# A nanobody against a Nocardioides MOSC domain-containing protein

The target is a MOSC domain-containing protein from an unclassified Nocardioides, and the sequence used may be one domain of it. The site consists mostly of loops, including the N-terminus and a glycine-rich stretch, with short segments of strand.

Target sequence: MPQFAFDIADVVDLGDDHEGITLIGPPIGTSGGLEIGDTLLVPTVEGDHTPCECVGFPLVDLGPERASWVRVSVGGVMLDEVLVGARATRQA

Starting nanobody (VHH): QVQLVETGGGLVQPGGSLRLSCTASGFTIDDYAMTWYRQAPGKQRELVAVISSDGKRKNYTDSVRGRFTISRDNTKNMVYLQMNSLKPEDTAVYYCNVYGYDSWGQGTQVTVSS

Backbone model:
Amino acid sequence: MPQFAFDIADVVDLGDDHEGITLIGPPIGTSGGLEIGDTLLVPTVEGDHTPCECVGFPLVDLGPERASWVRVSVGGVMLDEVLVGARATRQA
Amino acid sequence: QVQLVETGGGLVQPGGSLRLSCTASGFTIDDYAMTWYRQAPGKQRELVAVISSDGKRKNYTDSVRGRFTISRDNTKNMVYLQMNSLKPEDTAVYYCNVYGYDSWGQGTQVTVSS
């Protein structure tokens, strides 16, 4: 199975009921599987990647056109640090 | 080859129940979050339920929360969706998948009609 990846289109904070921040984006056609506790390499506005822990899969309503999109919560990065438009990838 | 085979769909009246099954082969589901999607005619495929690999964390869309229950049996390499209090808007082809994976089985048709 290929490594999980997706292109980040939006980042949201779902509030006190949800751990971490939520990365949102369309799946890519070669993406593989993901699980809670996996490390995602999250691109940052500084040009680096930060290893972040997958902490949840909230099913926030994104409307009908985005109903299949990735919604994954991560810890270890702040909302304003994430580089929207870049690719997050599961670390092997 | 990774394969996911969905079964258990059918025709039911509003208020009825169905239990869907998903058999995975070519890999083990143990390490992955598993999902159910659905796709109604003319609509985009919708992610409706997610379950963590150990079965302890489950998430649902608002339209199915309280009516649908996702579950898994890692020893049998299977995933399930218990659907109660079915409504006409639940009519769709239902697919199971690994979270984030973009390859699909045939799905199983669920039709809720009076």

Every structure is computed, and every effect reflects a model's rating of the interface rather than a measurement. Numbering runs sequentially along each chain and follows no antibody scheme. Each variant is built from and compared with the working design, the best one so far. Mutations are always in the binder.

## CDR loops around target S31 to I36

The first variant is S53->T in CDR2, where serine rests against target E35 and hydrogen-bonds to it through the backbone. Predicted affinity falls sharply. Threonine keeps both interactions, so the contacts do not explain the loss.

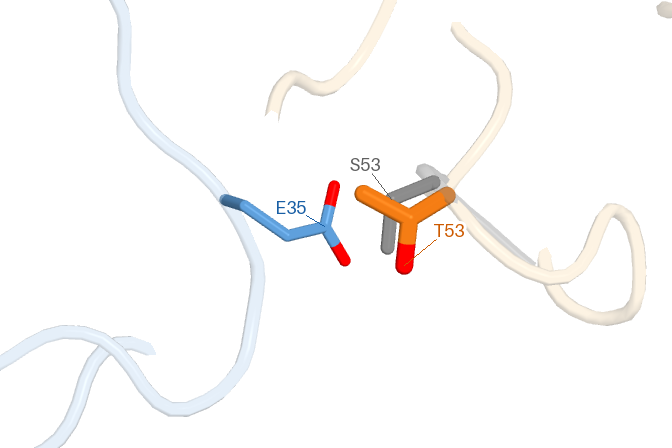
S53->T beside target E35, with the old side chain in gray, the new one in orange and target residues in blue. Each close-up shows one of several predicted models, with close polar atoms joined by dashes; some don't hold up in repeat predictions, and the text doesn't count them.

R57->K/G100->A alters a CDR2 arginine that touches target I36 and bonds to the V55 backbone, and a CDR3 glycine whose backbone bonds to target S31. The pair is predicted to be very harmful. K57 keeps only the I36 contact, and A100 trades its bond for contact with target F4. Binder Y99 loses both F4 and its backbone bond with target L34. The added methyl may displace Y99, though neither mutation is tested alone.

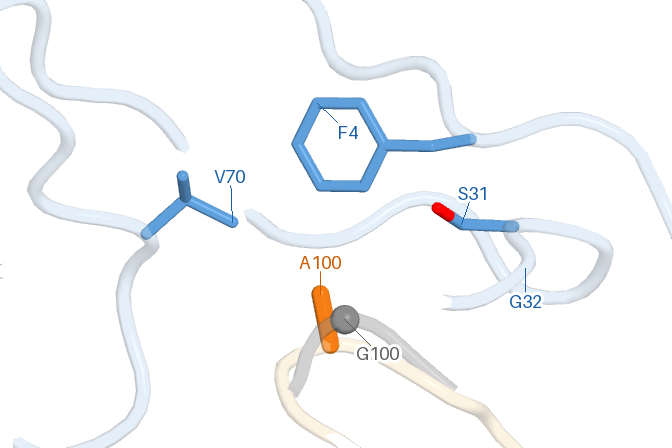
G100->A with target F4, S31, G32 and V70.

Y32->L replaces a CDR1 tyrosine lying against target M1 and G33. The variant is inferior by the score. Leucine only grazes target E35, and although CDR3 gains contacts, binder F27 loses target M1 and the backbone bonds from binder A33 and R45 to target L34 and S68 disappear. The flat ring probably helps seat CDR1 against the target's N-terminus.

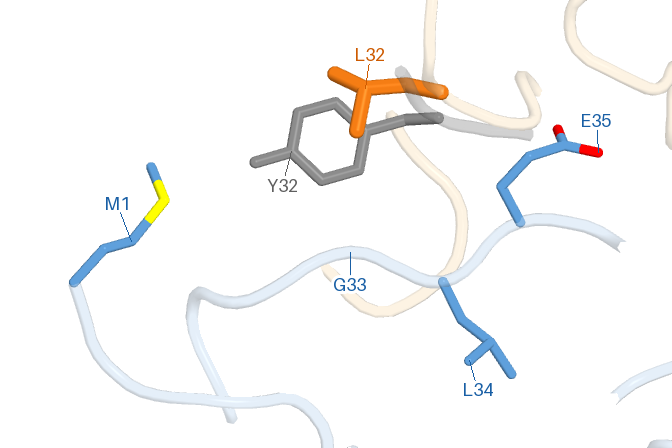
Y32->L with target M1, G33, L34 and E35.

In CDR3, Y99->H changes a tyrosine that contacts target F4 and F57, pairs backbones with L34 and hydrogen-bonds to the R71 backbone. It is predicted to destabilize the complex severely. The model cannot place this binder reliably. Histidine is shorter and more polar, and probably cannot both cover the phenylalanines and reach R71.

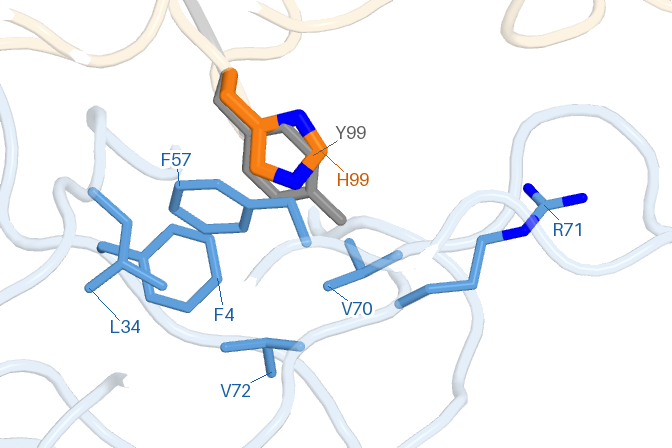
Y99->H among target F4, L34, F57 and R71.

A33->V enlarges a CDR1 alanine that sits against target E35 and F57 while its backbone bonds to L34 and E35. This is predicted to diminish binding greatly, and no dependable arrangement emerges. Backbone bonds require a close approach, which a branched side chain may obstruct.

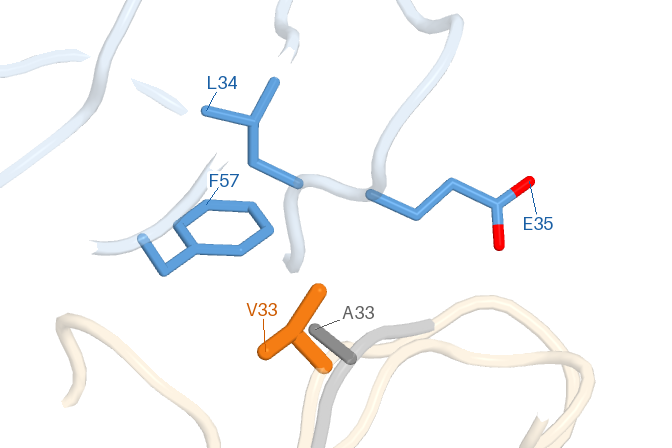
A33->V with target L34, E35 and F57.

G100->F puts an aromatic ring on the glycine that bonds to target S31. Predicted affinity falls steeply. The ring reaches target P27, S68, W69 and V70, but the S31 bond is gone, as are the backbone bonds from binder Y99 and R45 to target L34 and S68. Making room for it seems to shift the binder, at a cost the added packing does not repay.

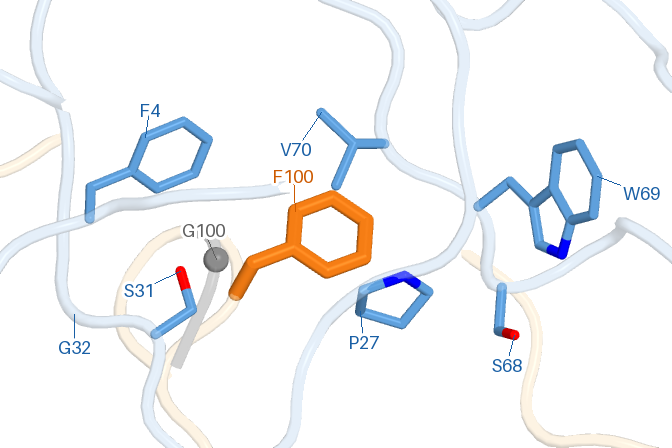
G100->F with target P27, S31, S68, W69 and V70.

D31->T/G100->A changes a CDR1 aspartate that only brushes target E35, along with the glycine bonded to target S31. By the score it is far inferior, and its position on the target is uncertain. Losing the glycine is a plausible cause given G100->F, but T31 may contribute.

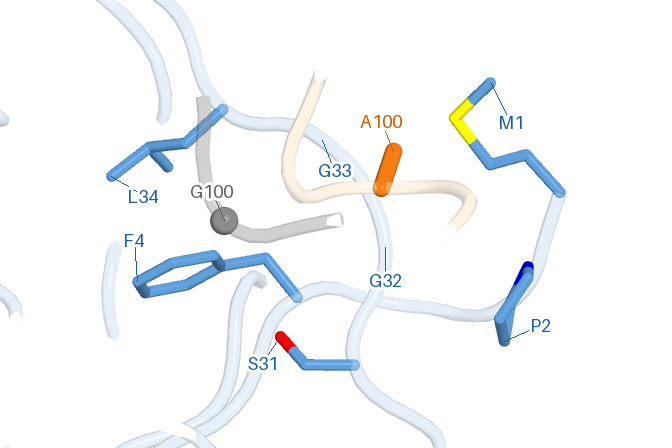
G100->A laid onto the working design's pose, near target F4, S31, G32 and L34.

## CDR2 and the surface around target F57

V50->A trims a valine that contacts target F57 and L59. The mutation is predicted to be highly harmful, leaving no trustworthy model of the complex. Valine's two methyl groups likely fill space against this hydrophobic patch that alanine leaves empty.

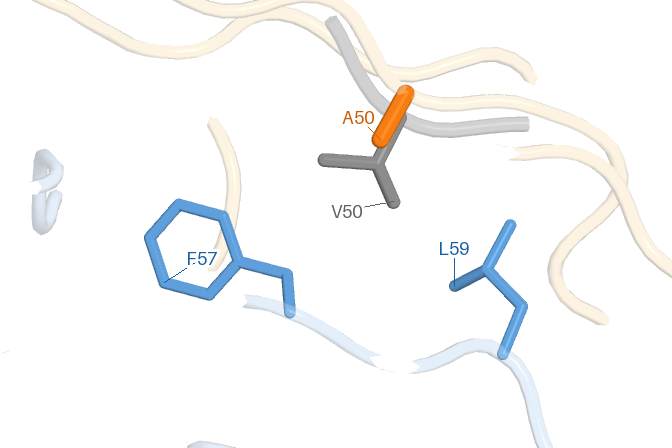
V50->A with target F57 and L59.

S52->R puts a long, positive side chain where serine makes only glancing contact with target E35 and I36. It is predicted to destabilize the complex strongly, and no clear binding mode is found. A nearby glutamate does not guarantee a salt bridge, and arginine may simply lack room here.

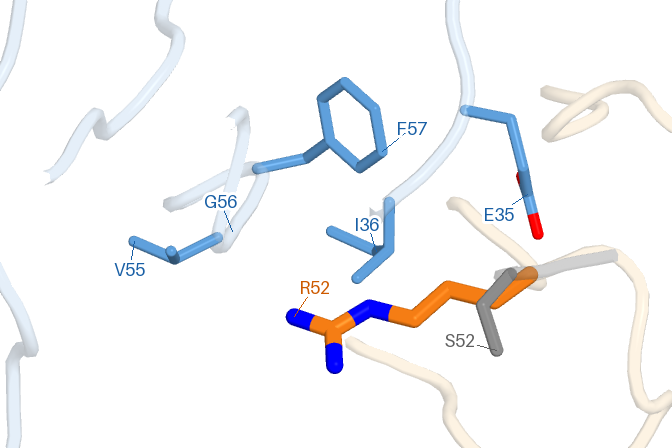
S52->R with target E35, I36, V55 and F57.

## Target L59 and the loop from G29 to G33

N59->A/D102->G shortens a CDR2 asparagine touching target L59 and a CDR3 aspartate touching target G29. Predicted affinity rises, and both mutations enter the working design. A59 still touches the leucine, while G102 pairs backbones with target S31. Binder Y101 gains packing and a backbone bond with target G32, and binder S53 adds a hydrogen bond to target E35. Glycine may let CDR3 settle closer, and alanine may suit its nonpolar neighbor, but their contributions cannot be separated.

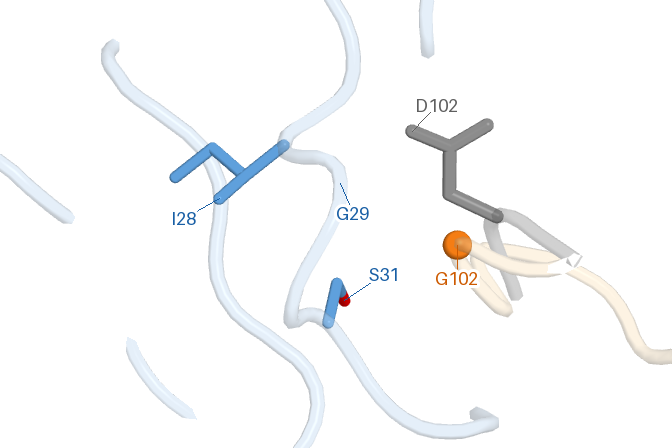
D102->G with target I28, G29 and S31.

G100->A/Y101->D alters the glycine bonded to target S31 and the tyrosine that now contacts target M1 and pairs backbones with G32. The combination is predicted to diminish binding drastically. Its contacts cannot be assigned with confidence. A charge beside methionine and a methyl in a tight loop could each be responsible.

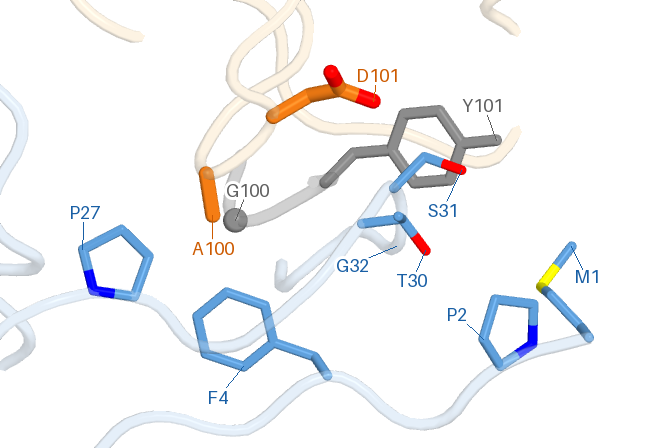
G100->A/Y101->D with target M1, F4, S31 and G32.

Y101->V changes that tyrosine alone, removing the ring next to target M1 and G32. The variant is much inferior by the score. Valine still touches G32 but loses M1 and the backbone bond. Binder G102 and S53 also lose bonds to target S31 and E35, and binder Y99 leaves target F4. The ring probably braces CDR3 against the N-terminus.

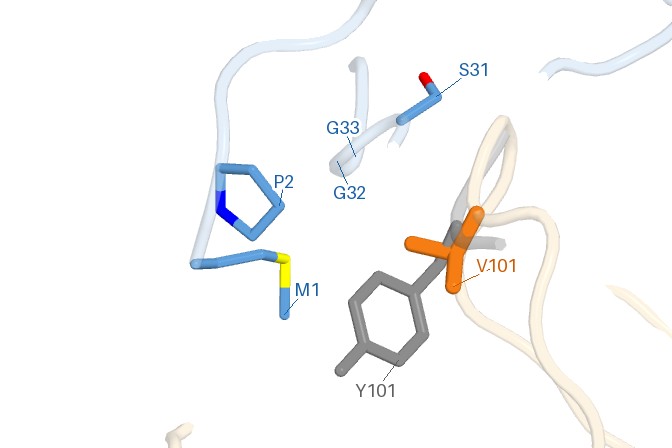
Y101->V with target M1, P2, S31 and G32.

D31->Y/G100->I adds bulk at the aspartate skimming target E35 and the glycine bonded to target S31. Predicted affinity falls a long way, with no reliable placement of the binder. This fits a need for glycine at position 100, although the effect of Y31 is unknown.

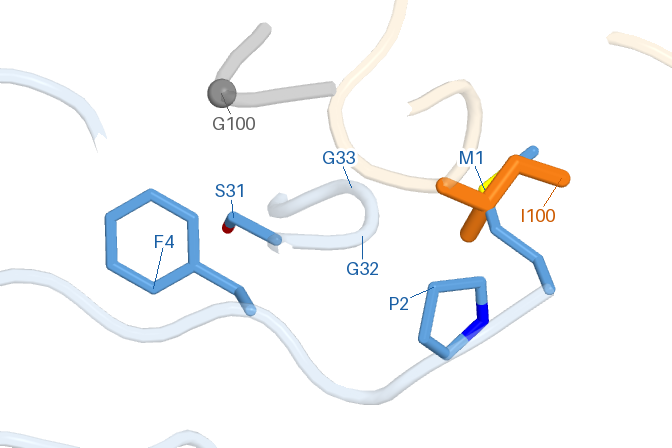
G100->I laid onto the working design's pose, near target M1, F4, S31 and G32.

Y99->R/Y101->E puts charges in place of two tyrosines, the first engaging target F4, L34, F57 and R71, the second target M1 and G32. Together they are predicted to be severely harmful. The modelled complex is too uncertain to read. Burying charges against these largely nonpolar surfaces is likely costly.

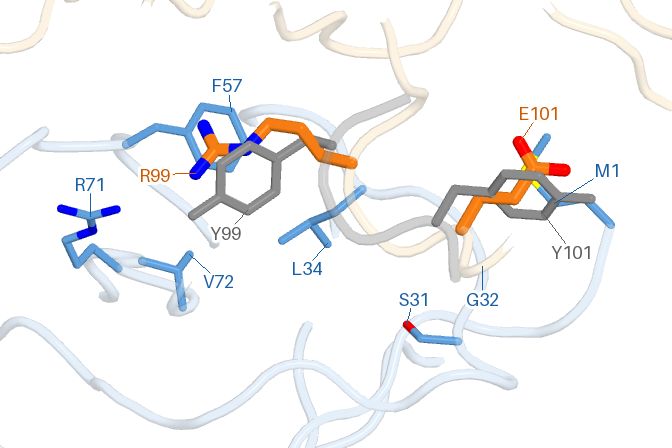
Y99->R/Y101->E laid onto the working design's pose, near target M1, G32, L34, F57 and R71.

## Target V55 to L59 and the neighboring loops

A59->L enlarges the binder alanine that touches target L59. It is predicted to destabilize the complex greatly. The new leucine reaches target F57 as well, but binder T61 loses target L59 and binder Y99 loses target F4. Even on a hydrophobic patch, extra bulk may push neighbors out of place.

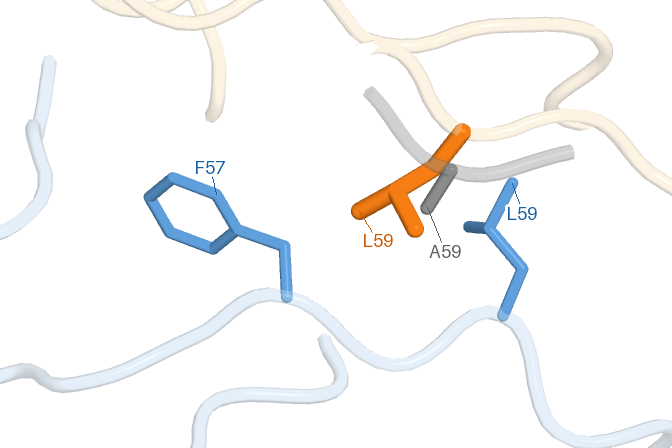
Binder A59->L with target F57 and L59.

R57->Y replaces the arginine that lies against target I36 and bonds to the V55 backbone. The mutation is predicted to boost binding and joins the working design. Tyrosine keeps I36, adds packing against target G56 and F57, and bonds to the F57 backbone instead. Its ring probably lies well over the exposed glycine while still offering a hydrogen bond, which the earlier lysine did not make.

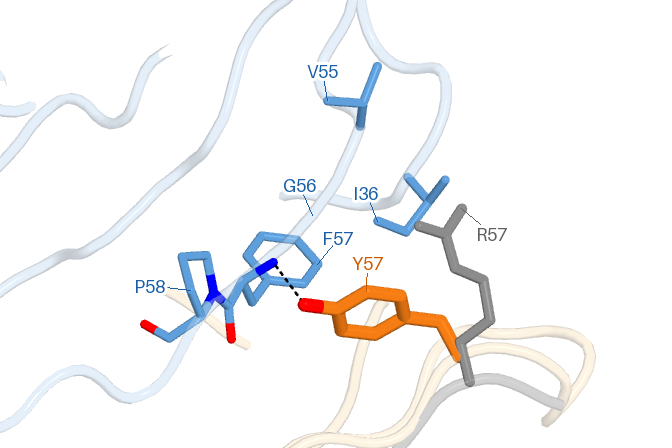
Binder R57->Y with target I36, V55, G56 and F57.

S52->Y/Y99->V changes the serine at the fringe of target E35 and I36, and the tyrosine that contacts target F4 and F57 and bonds to L34 and R71. Predicted affinity falls heavily, and no convincing complex results. Valine cannot supply the hydroxyl bond, and Y52 may be crowded. Either would agree with the single mutations at these positions.

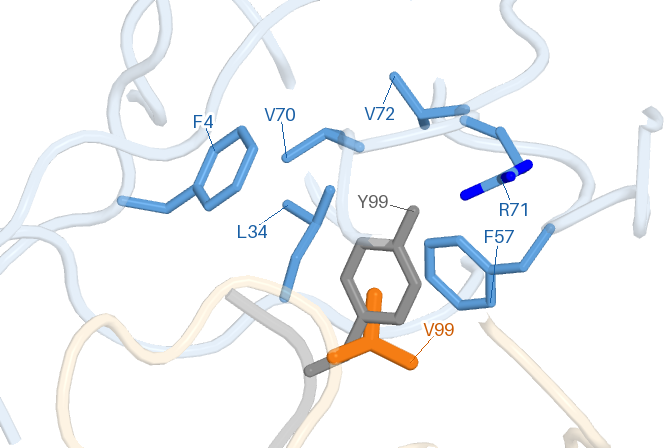
Y99->V among target F4, L34, F57 and R71.

G100->A/G102->D gives side chains to two glycines whose backbones bond to target S31, restoring the original aspartate at 102. The variant is far inferior by the score, and its binding geometry is unresolved. CDR3 may no longer fit closely along the target loop, but the loss cannot be assigned to either mutation.

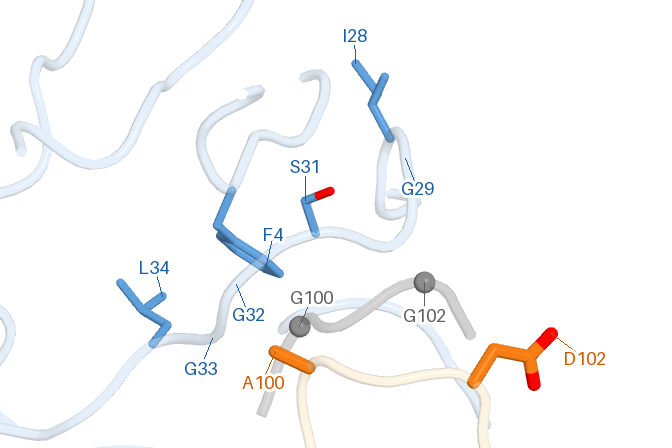
G100->A/G102->D with target F4, G29, S31 and G32.

## The whole interface

The best design overall is R57->Y/N59->A/D102->G. It is far superior to the starting nanobody by the score, and its interface is predicted with confidence.

Final sequence: QVQLVETGGGLVQPGGSLRLSCTASGFTIDDYAMTWYRQAPGKQRELVAVISSDGKYKAYTDSVRGRFTISRDNTKNMVYLQMNSLKPEDTAVYYCNVYGYGSWGQGTQVTVSS

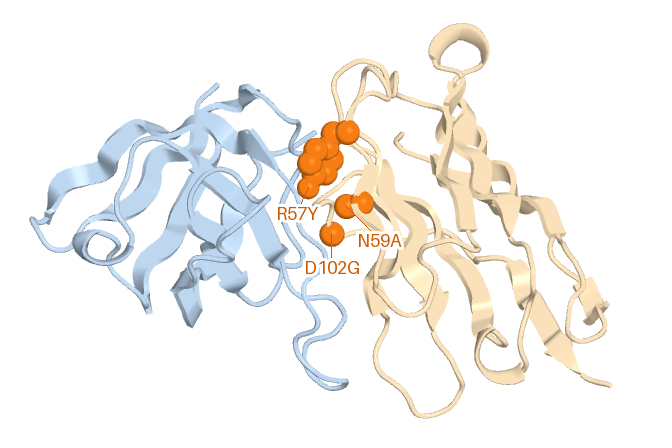
The whole final complex, with the target pale blue, the binder pale orange and the side chains that differ from the start as orange spheres.

The predictions favor a binder that lays its backbone along target S31 to E35, using small residues at A33, G100 and G102. Every variant that replaces G100 fares much worse, while support for G102 comes only from paired mutations. Around these positions they favor tyrosines: binder Y32 and Y101 against target M1, and binder Y99 against target F4 and F57, with its hydroxyl reaching the R71 backbone.

In CDR2, the predictions favor tyrosine at 57 across target I36, G56 and F57, valine at 50 on target F57 and L59, a small residue such as alanine at 59, and serines at 52 and 53 beside target E35. Binder framework residues Y37 and Q44 to L47 contact the target loop from L59 to S68, but no variant tests them.

The changes to avoid, by these predictions, are added bulk or branching at binder positions 33, 52, 53, 59 and 100, a smaller side chain at 50, and smaller or charged replacements for the tyrosines at 32, 99 and 101. New hydrophobic contacts are not expected to help when they displace existing backbone bonds or packing.